# An antibody against EthD: reading the interface edit by edit

A tryptophan on a helix is the most distinctive residue of this site on EthD, the ethyl tert-butyl ether degradation protein of a Rhodobiaceae bacterium. Charged residues and histidine-bearing loops complete the surface. The binder is an antibody Fv, numbered sequentially along each chain.

Target sequence: MIKLSFCLTRKSHLSRSEFQDYWINKHAPLVKSVSKDLKILKYDQIHCQNFDYLDTLRRARVPEGDFPHDYDGIAELYWGSWNIFKNINNEKKSRDAARLLWEDESKFINFHKSPQMFSNIKEIF

Starting design: VH: EVQLVESGGGLVQPGGSLRLSCAASGFTISNYAMHWVRQAPGKGLEWVASIDLKEGTTSYADSVKGRFTISADTSKNTAYLQMNSLRAEDTAVYYCARGEVGLFDYWGQGTLVTVSS VL: DIQMTQSPSSLSASVGDRVTITCRASQSIGNDLAWYQQKPGKAPKLLIYSARILQSGVPSRFSGSRSGTDFTLTISSLQPEDFATYYCQQIYSGSYTFGQGTKVEIK

The two are predicted to dock like this:
Amino acid sequence: MIKLSFCLTRKSHLSRSEFQDYWINKHAPLVKSVSKDLKILKYDQIHCQNFDYLDTLRRARVPEGDFPHDYDGIAELYWGSWNIFKNINNEKKSRDAARLLWEDESKFINFHKSPQMFSNIKEIF
Amino acid sequence: EVQLVESGGGLVQPGGSLRLSCAASGFTISNYAMHWVRQAPGKGLEWVASIDLKEGTTSYADSVKGRFTISADTSKNTAYLQMNSLRAEDTAVYYCARGEVGLFDYWGQGTLVTVSS
Amino acid sequence: DIQMTQSPSSLSASVGDRVTITCRASQSIGNDLAWYQQKPGKAPKLLIYSARILQSGVPSRFSGSRSGTDFTLTISSLQPEDFATYYCQQIYSGSYTFGQGTKVEIK
């Protein structure tokens, strides 16, 4: 199983709540509607929250200077294998679905500050 | 069908007040940001104010801060612009627009406000 | 506030012409720029968002591009329905500044 993690930074004109509301209420249904065409097995939205104590945890590890870049959310998408993923673009309907998603993402995500990464999962417990 | 219908425009003297209304249909305004954009006769577009009803947050152009107040009544699916201390330079067609993440994808027909002695 | 400077203020063109309109931001705004079309007596219509992405239902003769803080709207082959005023808008900040507009007139 292969996972794509997309660490999301909101566009500068949006509050976190505006970003997260669009993401769950507008973008998520769109992902669901094309998930079969893109062979997505699972889609999680991790909504970052401003809980107290976070700055204390961060300062313990970063004693001085600015903290690392904050994200507003993390999208996690799962495919059965790398072979399945790399063959997605073989069909026009799959290419059209991918374009639909990235066009919608461009409305609310700052792509330049939103890294993506593929990973293998190592479950510890 | 998404529709926005502005009302409340008219003739007012300098220093007067008006309240504009934007009745929305085809969607629930609490799921969007609502905006007012104005256009003086023969001039360009100027953003005036925005409200995000989920956040309860408002924002204003510098030219109207302290004089104008954007609000909404979700039970009536209607946004409002209270305009006080009106000046001649506030003369414009006032458009209501629906915002989707800062993009103004639907606009009303506009309502004319004339500030003149 | 972010200033948006459009050029030209107006232009005359014939049906079939290639038309180019430029918008410059006073600071970096990334791709956070939209283009609107407005016909006389009508409300504006969203054409392009994120500098280059066409809104649904907008003809493919419209295109957008970016080079740094310079943004371009291009109409590849002008049609009779394209004679209008065009506005750029930054959406990088919550002030949503518009350019002053470019009027495209029939020659």

Every structure and outcome here is computed, and none comes from an assay. Each design is made from, and compared with, the best so far, called the baseline.

## Around target Glu18

Design 1 puts asparagine in place of heavy-chain Asp52, which lies near target Glu18, and aspartate in place of light-chain Asn31, which has no steady contact. What would you expect of binding?

Prediction: Expect stronger binding, probably, so this becomes the baseline. The pose shifts, and Asn52 packs against and hydrogen-bonds to Glu18, while Asp31 stays out of contact. Relief of repulsion between two acids is the likely reason, though neither edit is tested alone.

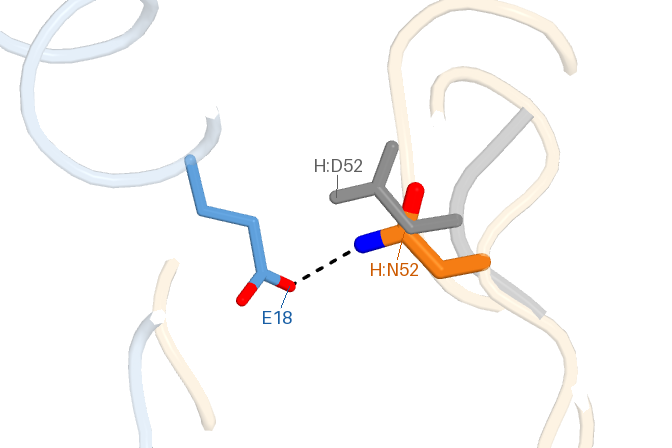
Asparagine in place of heavy-chain Asp52 beside target Glu18, with the old side chain gray, the new one orange and target residues blue. The close-ups each come from a single predicted structure, whose polar contacts are dashed; the text follows the consensus of the predictions, so the two can differ.

Design 2 has arginine in place of heavy-chain Gly99 and tyrosine in place of light-chain Gly30. Neither glycine touches the target steadily. What is the consequence for target engagement?

Prediction: Probably stronger engagement, and both edits carry forward. Arg99 lies against target His13 and forms a salt bridge with Glu18, although Asn52 loses its packing there. Tyr30 rests on target His112. Both larger side chains appear to reach unused surface.

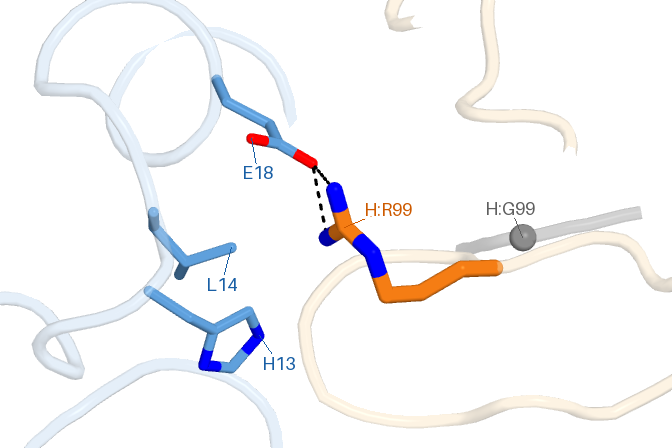
Arginine in place of heavy-chain Gly99, with target His13, Leu14 and Glu18.

## The central loop and the light-chain flank

Design 3 puts alanine in place of heavy-chain Tyr32, which hydrogen-bonds to target Lys26, and glutamine in place of heavy-chain Val101. This CDR-H3 valine nestles among target Leu14, Tyr22, Lys107 and Phe108, with a backbone hydrogen bond to His13. What happens to affinity?

Prediction: Modelled affinity falls sharply, and the baseline stands. No reliable pose emerges. A polar amide may suit this largely nonpolar patch poorly, but removing the tyrosine could also matter.

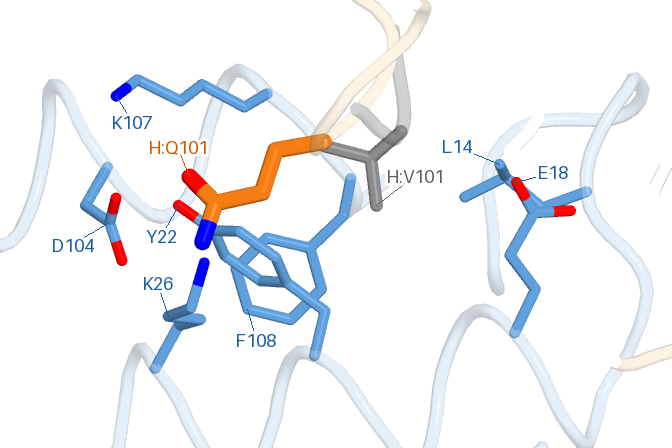
Glutamine in place of heavy-chain Val101, laid onto the earlier design's pose, with target Leu14, Tyr22, Lys107 and Phe108 among the residues drawn.

Design 4 has alanine in place of light-chain Ser50, which hydrogen-bonds to the backbone of target Ser106, and aspartate in place of light-chain Ser93, which grazes target Ser12 and His13. Is binding enhanced?

Prediction: Yes, it is predicted to be enhanced, giving a new baseline. Ala50 packs against Ser106, while Asp93 remains marginal. A methyl group may fit here as well as a hydroxyl or better, but the aspartate could share the credit.

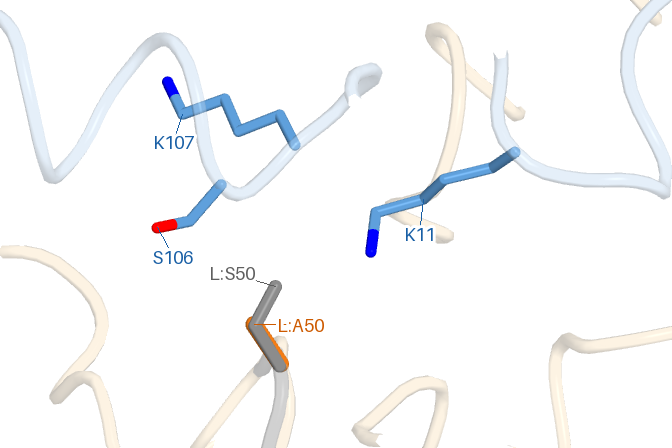
Alanine in place of light-chain Ser50, with target Lys11, Ser106 and Lys107.

Design 5 puts arginine in place of light-chain Tyr49 and glycine in place of light-chain Asp93, the marginal contact. The framework tyrosine leans on target Lys107 and hydrogen-bonds to the backbone of Glu103. Do these edits strengthen binding?

Prediction: No, computed binding gets much weaker, and both are dropped. Arg49 keeps those contacts and adds a hydrogen bond to target Ser106, but brings positive charge close to Lys107. Ala50 loses its packing, and Gly93 only brushes target His13. Repulsion may outweigh the added bond.

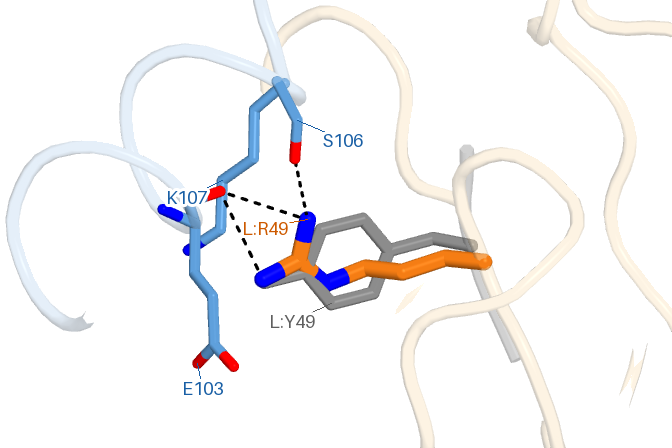
Arginine in place of light-chain Tyr49, with target Glu103, Ser106 and Lys107.

Design 6 has glutamine in place of heavy-chain Lys54, which forms a salt bridge with target Asp21, and glutamate in place of heavy-chain Gly102, whose backbone bonds to that of target Lys107. What would you expect?

Prediction: Expect weaker binding, likely, so the baseline stays. Glu102 keeps the backbone bond, packs on target Lys11, His13 and Lys107, and pairs with the charge of Lys11. Gln54 hardly reaches Asp21. The lost salt bridge may be worth more than the new one, or glutamate may be costly to bury.

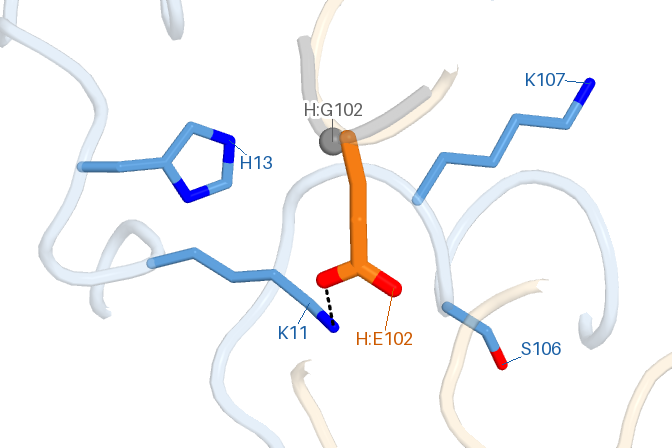
Glutamate in place of heavy-chain Gly102, with target Lys11, His13, Ser106 and Lys107.

## Target Trp102 and the histidine loops

Design 7 puts threonine in place of light-chain Ile53, which rests on target Trp102 and Glu103, and histidine in place of light-chain Ile91, which packs on target His13 and bonds to it through the backbone. What follows for engagement?

Prediction: Probably much weaker engagement, and neither edit is kept. The complex cannot be modelled with confidence. Both edits make a nonpolar contact more polar, and either could be responsible.

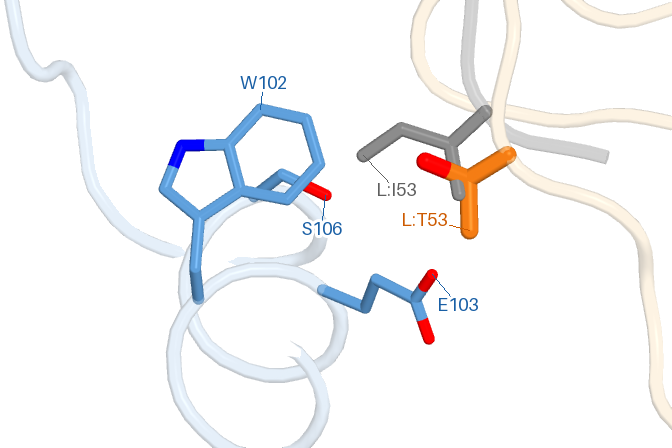
Threonine in place of light-chain Ile53, with target Trp102, Glu103 and Ser106.

Design 8 has asparagine in place of heavy-chain Arg99, phenylalanine in place of heavy-chain Leu103 and leucine in place of light-chain Tyr30. The arginine engages target His13 and Glu18, Leu103 touches target Lys107, and the tyrosine touches target His112. What happens to affinity?

Prediction: Computed affinity falls steeply, leaving the baseline unchanged. Again there is no trustworthy pose. Asparagine cannot form the salt bridge, but the altered shapes at the other two positions may contribute too.

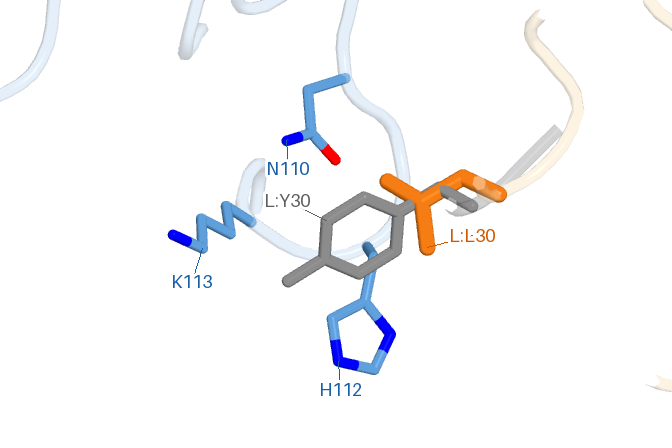
Leucine in place of light-chain Tyr30, with target Asn110, His112 and Lys113.

Design 9 puts glutamate in place of heavy-chain Tyr32, the partner of target Lys26, and lysine in place of heavy-chain Arg99, the partner of target His13 and Glu18. Is binding enhanced?

Prediction: No, predicted binding is diminished, and the edits are discarded. Glu32 scarcely meets Lys26. Lys99 hydrogen-bonds to His13 but misses Glu18, and heavy-chain Val101 loses its bond to His13. Complementary charge seems insufficient without the reach and shape to use it.

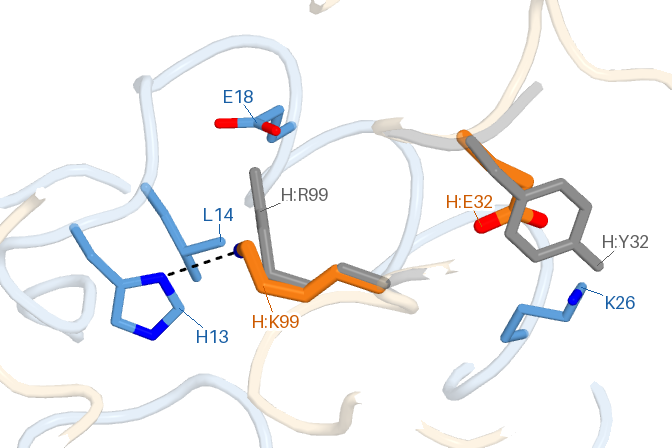
Lysine in place of heavy-chain Arg99 and glutamate in place of heavy-chain Tyr32, with target His13, Leu14, Glu18 and Lys26.

Design 10 has leucine in place of light-chain Tyr49, which contacts target Glu103 and Lys107, and arginine in place of light-chain Tyr92, which packs on target Ser12 and makes backbone bonds to Ser12 and His13. Does this strengthen binding?

Prediction: No, modelled binding gets far weaker, and the baseline holds. Leu49 still meets Lys107 but loses the bond to Glu103, and Arg92 retains only its bond to Ser12. Since both replacements for Tyr49 occur in weaker designs, its ring and hydroxyl may matter together, though other edits accompany each.

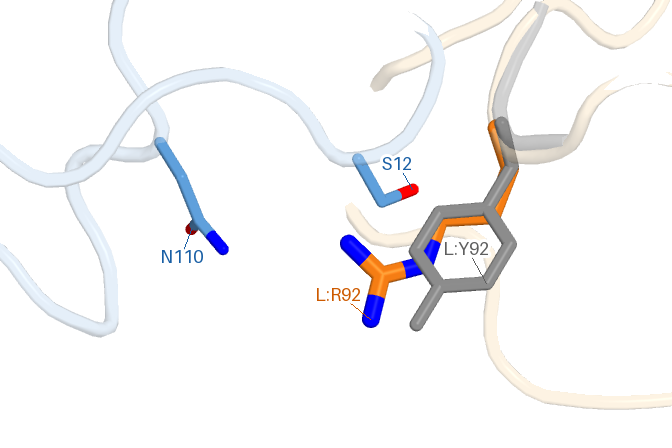
Arginine in place of light-chain Tyr92, with target Ser12 and Asn110.

Design 11 puts alanine in place of heavy-chain Glu55, methionine in place of heavy-chain Arg99 and leucine in place of light-chain Ile53. The old residues touch target Ser15, His13 and Glu18, and Trp102 and Glu103, respectively. What would you expect?

Prediction: Expect much weaker binding, so nothing carries forward. Leu53 preserves the isoleucine's contacts, but Ala55 and Met99 lose hold of the target, and heavy-chain Gly102 loses its backbone bond. The heavy-chain edits, which remove polar partners, are the likelier cause.

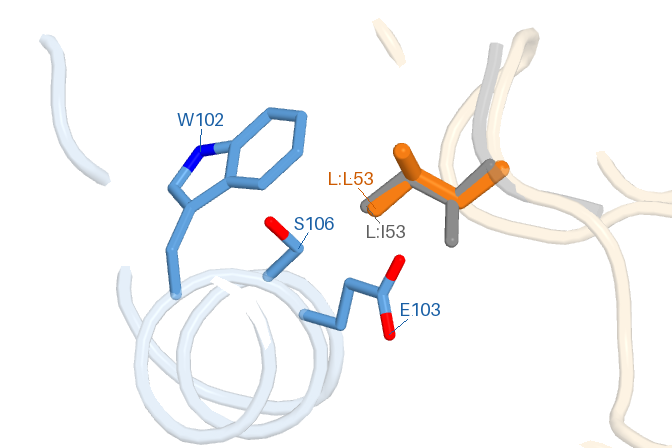
Leucine in place of light-chain Ile53, with target Trp102, Glu103 and Ser106.

Design 12 has threonine in place of light-chain Ile53, next to target Trp102 and Glu103, and serine in place of light-chain Asp93, which skims target Ser12 and His13. What is the consequence for engagement?

Prediction: Probably far weaker engagement, and the baseline remains. Thr53 touches Glu103 but no longer Trp102. Ser93 stays marginal, and light-chain Tyr92 loses its backbone bond to His13. Threonine may be too small and polar to cover the tryptophan. However, both designs that remove Asp93 fare much worse, so it may matter despite its slight contact.

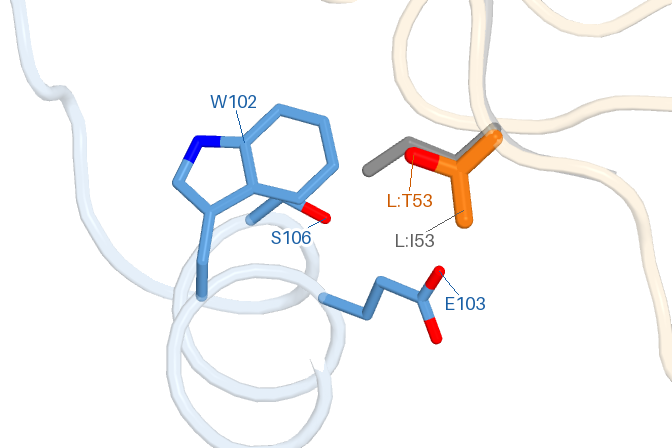
Threonine in place of light-chain Ile53, with target Trp102, Glu103 and Ser106.

## Between the target's lysines and along the rim

Design 13 puts valine in place of heavy-chain Leu53, alanine in place of heavy-chain Gly102 and phenylalanine in place of light-chain Arg52. The leucine has no steady contact, the glycine bonds to the backbone of target Lys107, and the arginine grazes target Trp102. What happens to affinity?

Prediction: Modelled affinity rises, and all three edits enter the baseline. Ala102 keeps the backbone bond and packs against target Lys11 and Lys107, while Val53 and Phe52 make no steady contact. A few contacts elsewhere slip, including the packing of heavy-chain Lys54 and Glu55. The methyl group plausibly fills a small gap without the bulk or charge of glutamate, though its effect is not isolated.

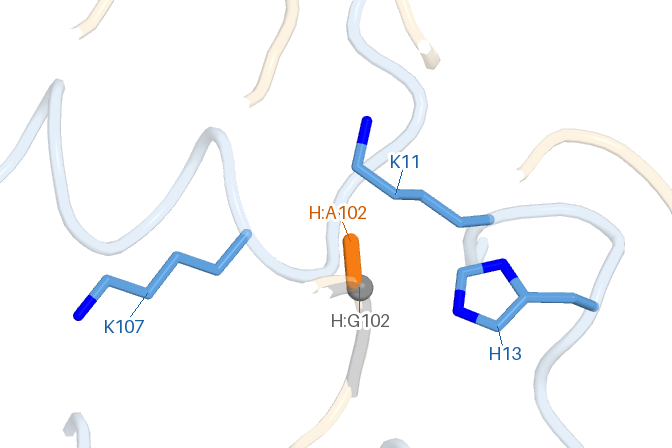
Alanine in place of heavy-chain Gly102, with target Lys11, His13 and Lys107.

Design 14 has glycine in place of heavy-chain Arg99, aspartate in place of light-chain Tyr30 and arginine in place of light-chain Ser95. Arg99 holds target His13 and Glu18, the tyrosine now covers target His112 and Lys113, and the serine has no steady contact. Is binding enhanced?

Prediction: No, predicted binding is greatly diminished, and the edits are set aside. Gly99 and Arg95 make no steady contact, and Asp30 only brushes target Asn110. Heavy-chain Ala102 trades its contacts with Lys11 and Lys107 for His13. Removing two large contacting side chains probably unsettles the central loop as well.

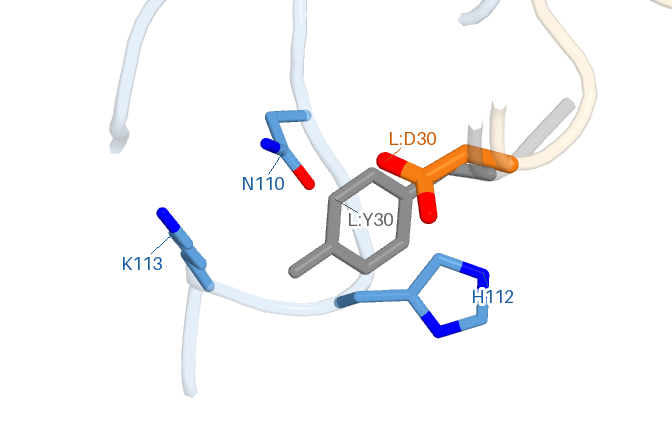
Aspartate in place of light-chain Tyr30, with target Asn110, His112 and Lys113.

## What this target wants

Design 13 is the best overall, with a confidently modelled interface and far stronger predicted binding than the start. It accumulates the edits of designs 1, 2, 4 and 13.

Final design: VH: EVQLVESGGGLVQPGGSLRLSCAASGFTISNYAMHWVRQAPGKGLEWVASINVKEGTTSYADSVKGRFTISADTSKNTAYLQMNSLRAEDTAVYYCARREVALFDYWGQGTLVTVSS VL: DIQMTQSPSSLSASVGDRVTITCRASQSIYDDLAWYQQKPGKAPKLLIYAAFILQSGVPSRFSGSRSGTDFTLTISSLQPEDFATYYCQQIYDGSYTFGQGTKVEIK

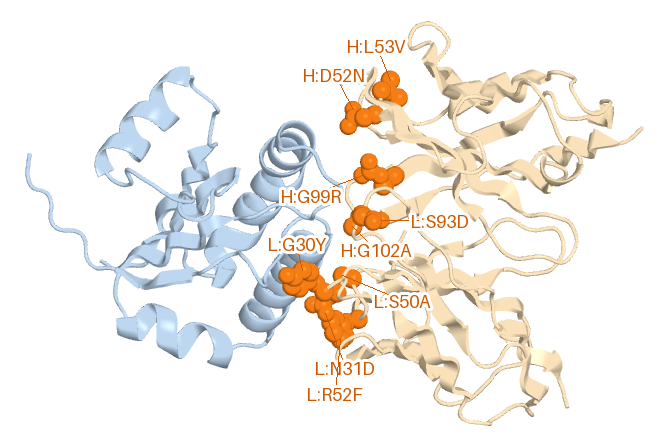
The whole final complex, with the target pale blue, the binder pale orange and side chains that differ from the start as orange spheres.

Because the edits come in groups, each preference is an inference. In the heavy chain, the predictions favor arginine at 99, spanning target His13 and Glu18; every design that replaces it fares worse. They also favor nonpolar Val101 in the central patch, small Ala102 between the target's lysines and neutral Asn52 beside Glu18. Heavy-chain Lys54, Glu55 and Glu100 supply polar partners for target Asp21, Ser15 and Lys26.

In the light chain, the predictions favor tyrosines at 30, 49 and 92, alanine at 50, and isoleucines at 53 and 91, against target Trp102 and His13 respectively. Light-chain Asp32 pairs with target Lys11, and light-chain Asp93 seems worth keeping for reasons its contacts do not explain.

The predictions discourage like charges beside target Glu18 or Lys107, polar replacements at the nonpolar contacts, and giving up an established salt bridge or aromatic contact for a new interaction elsewhere.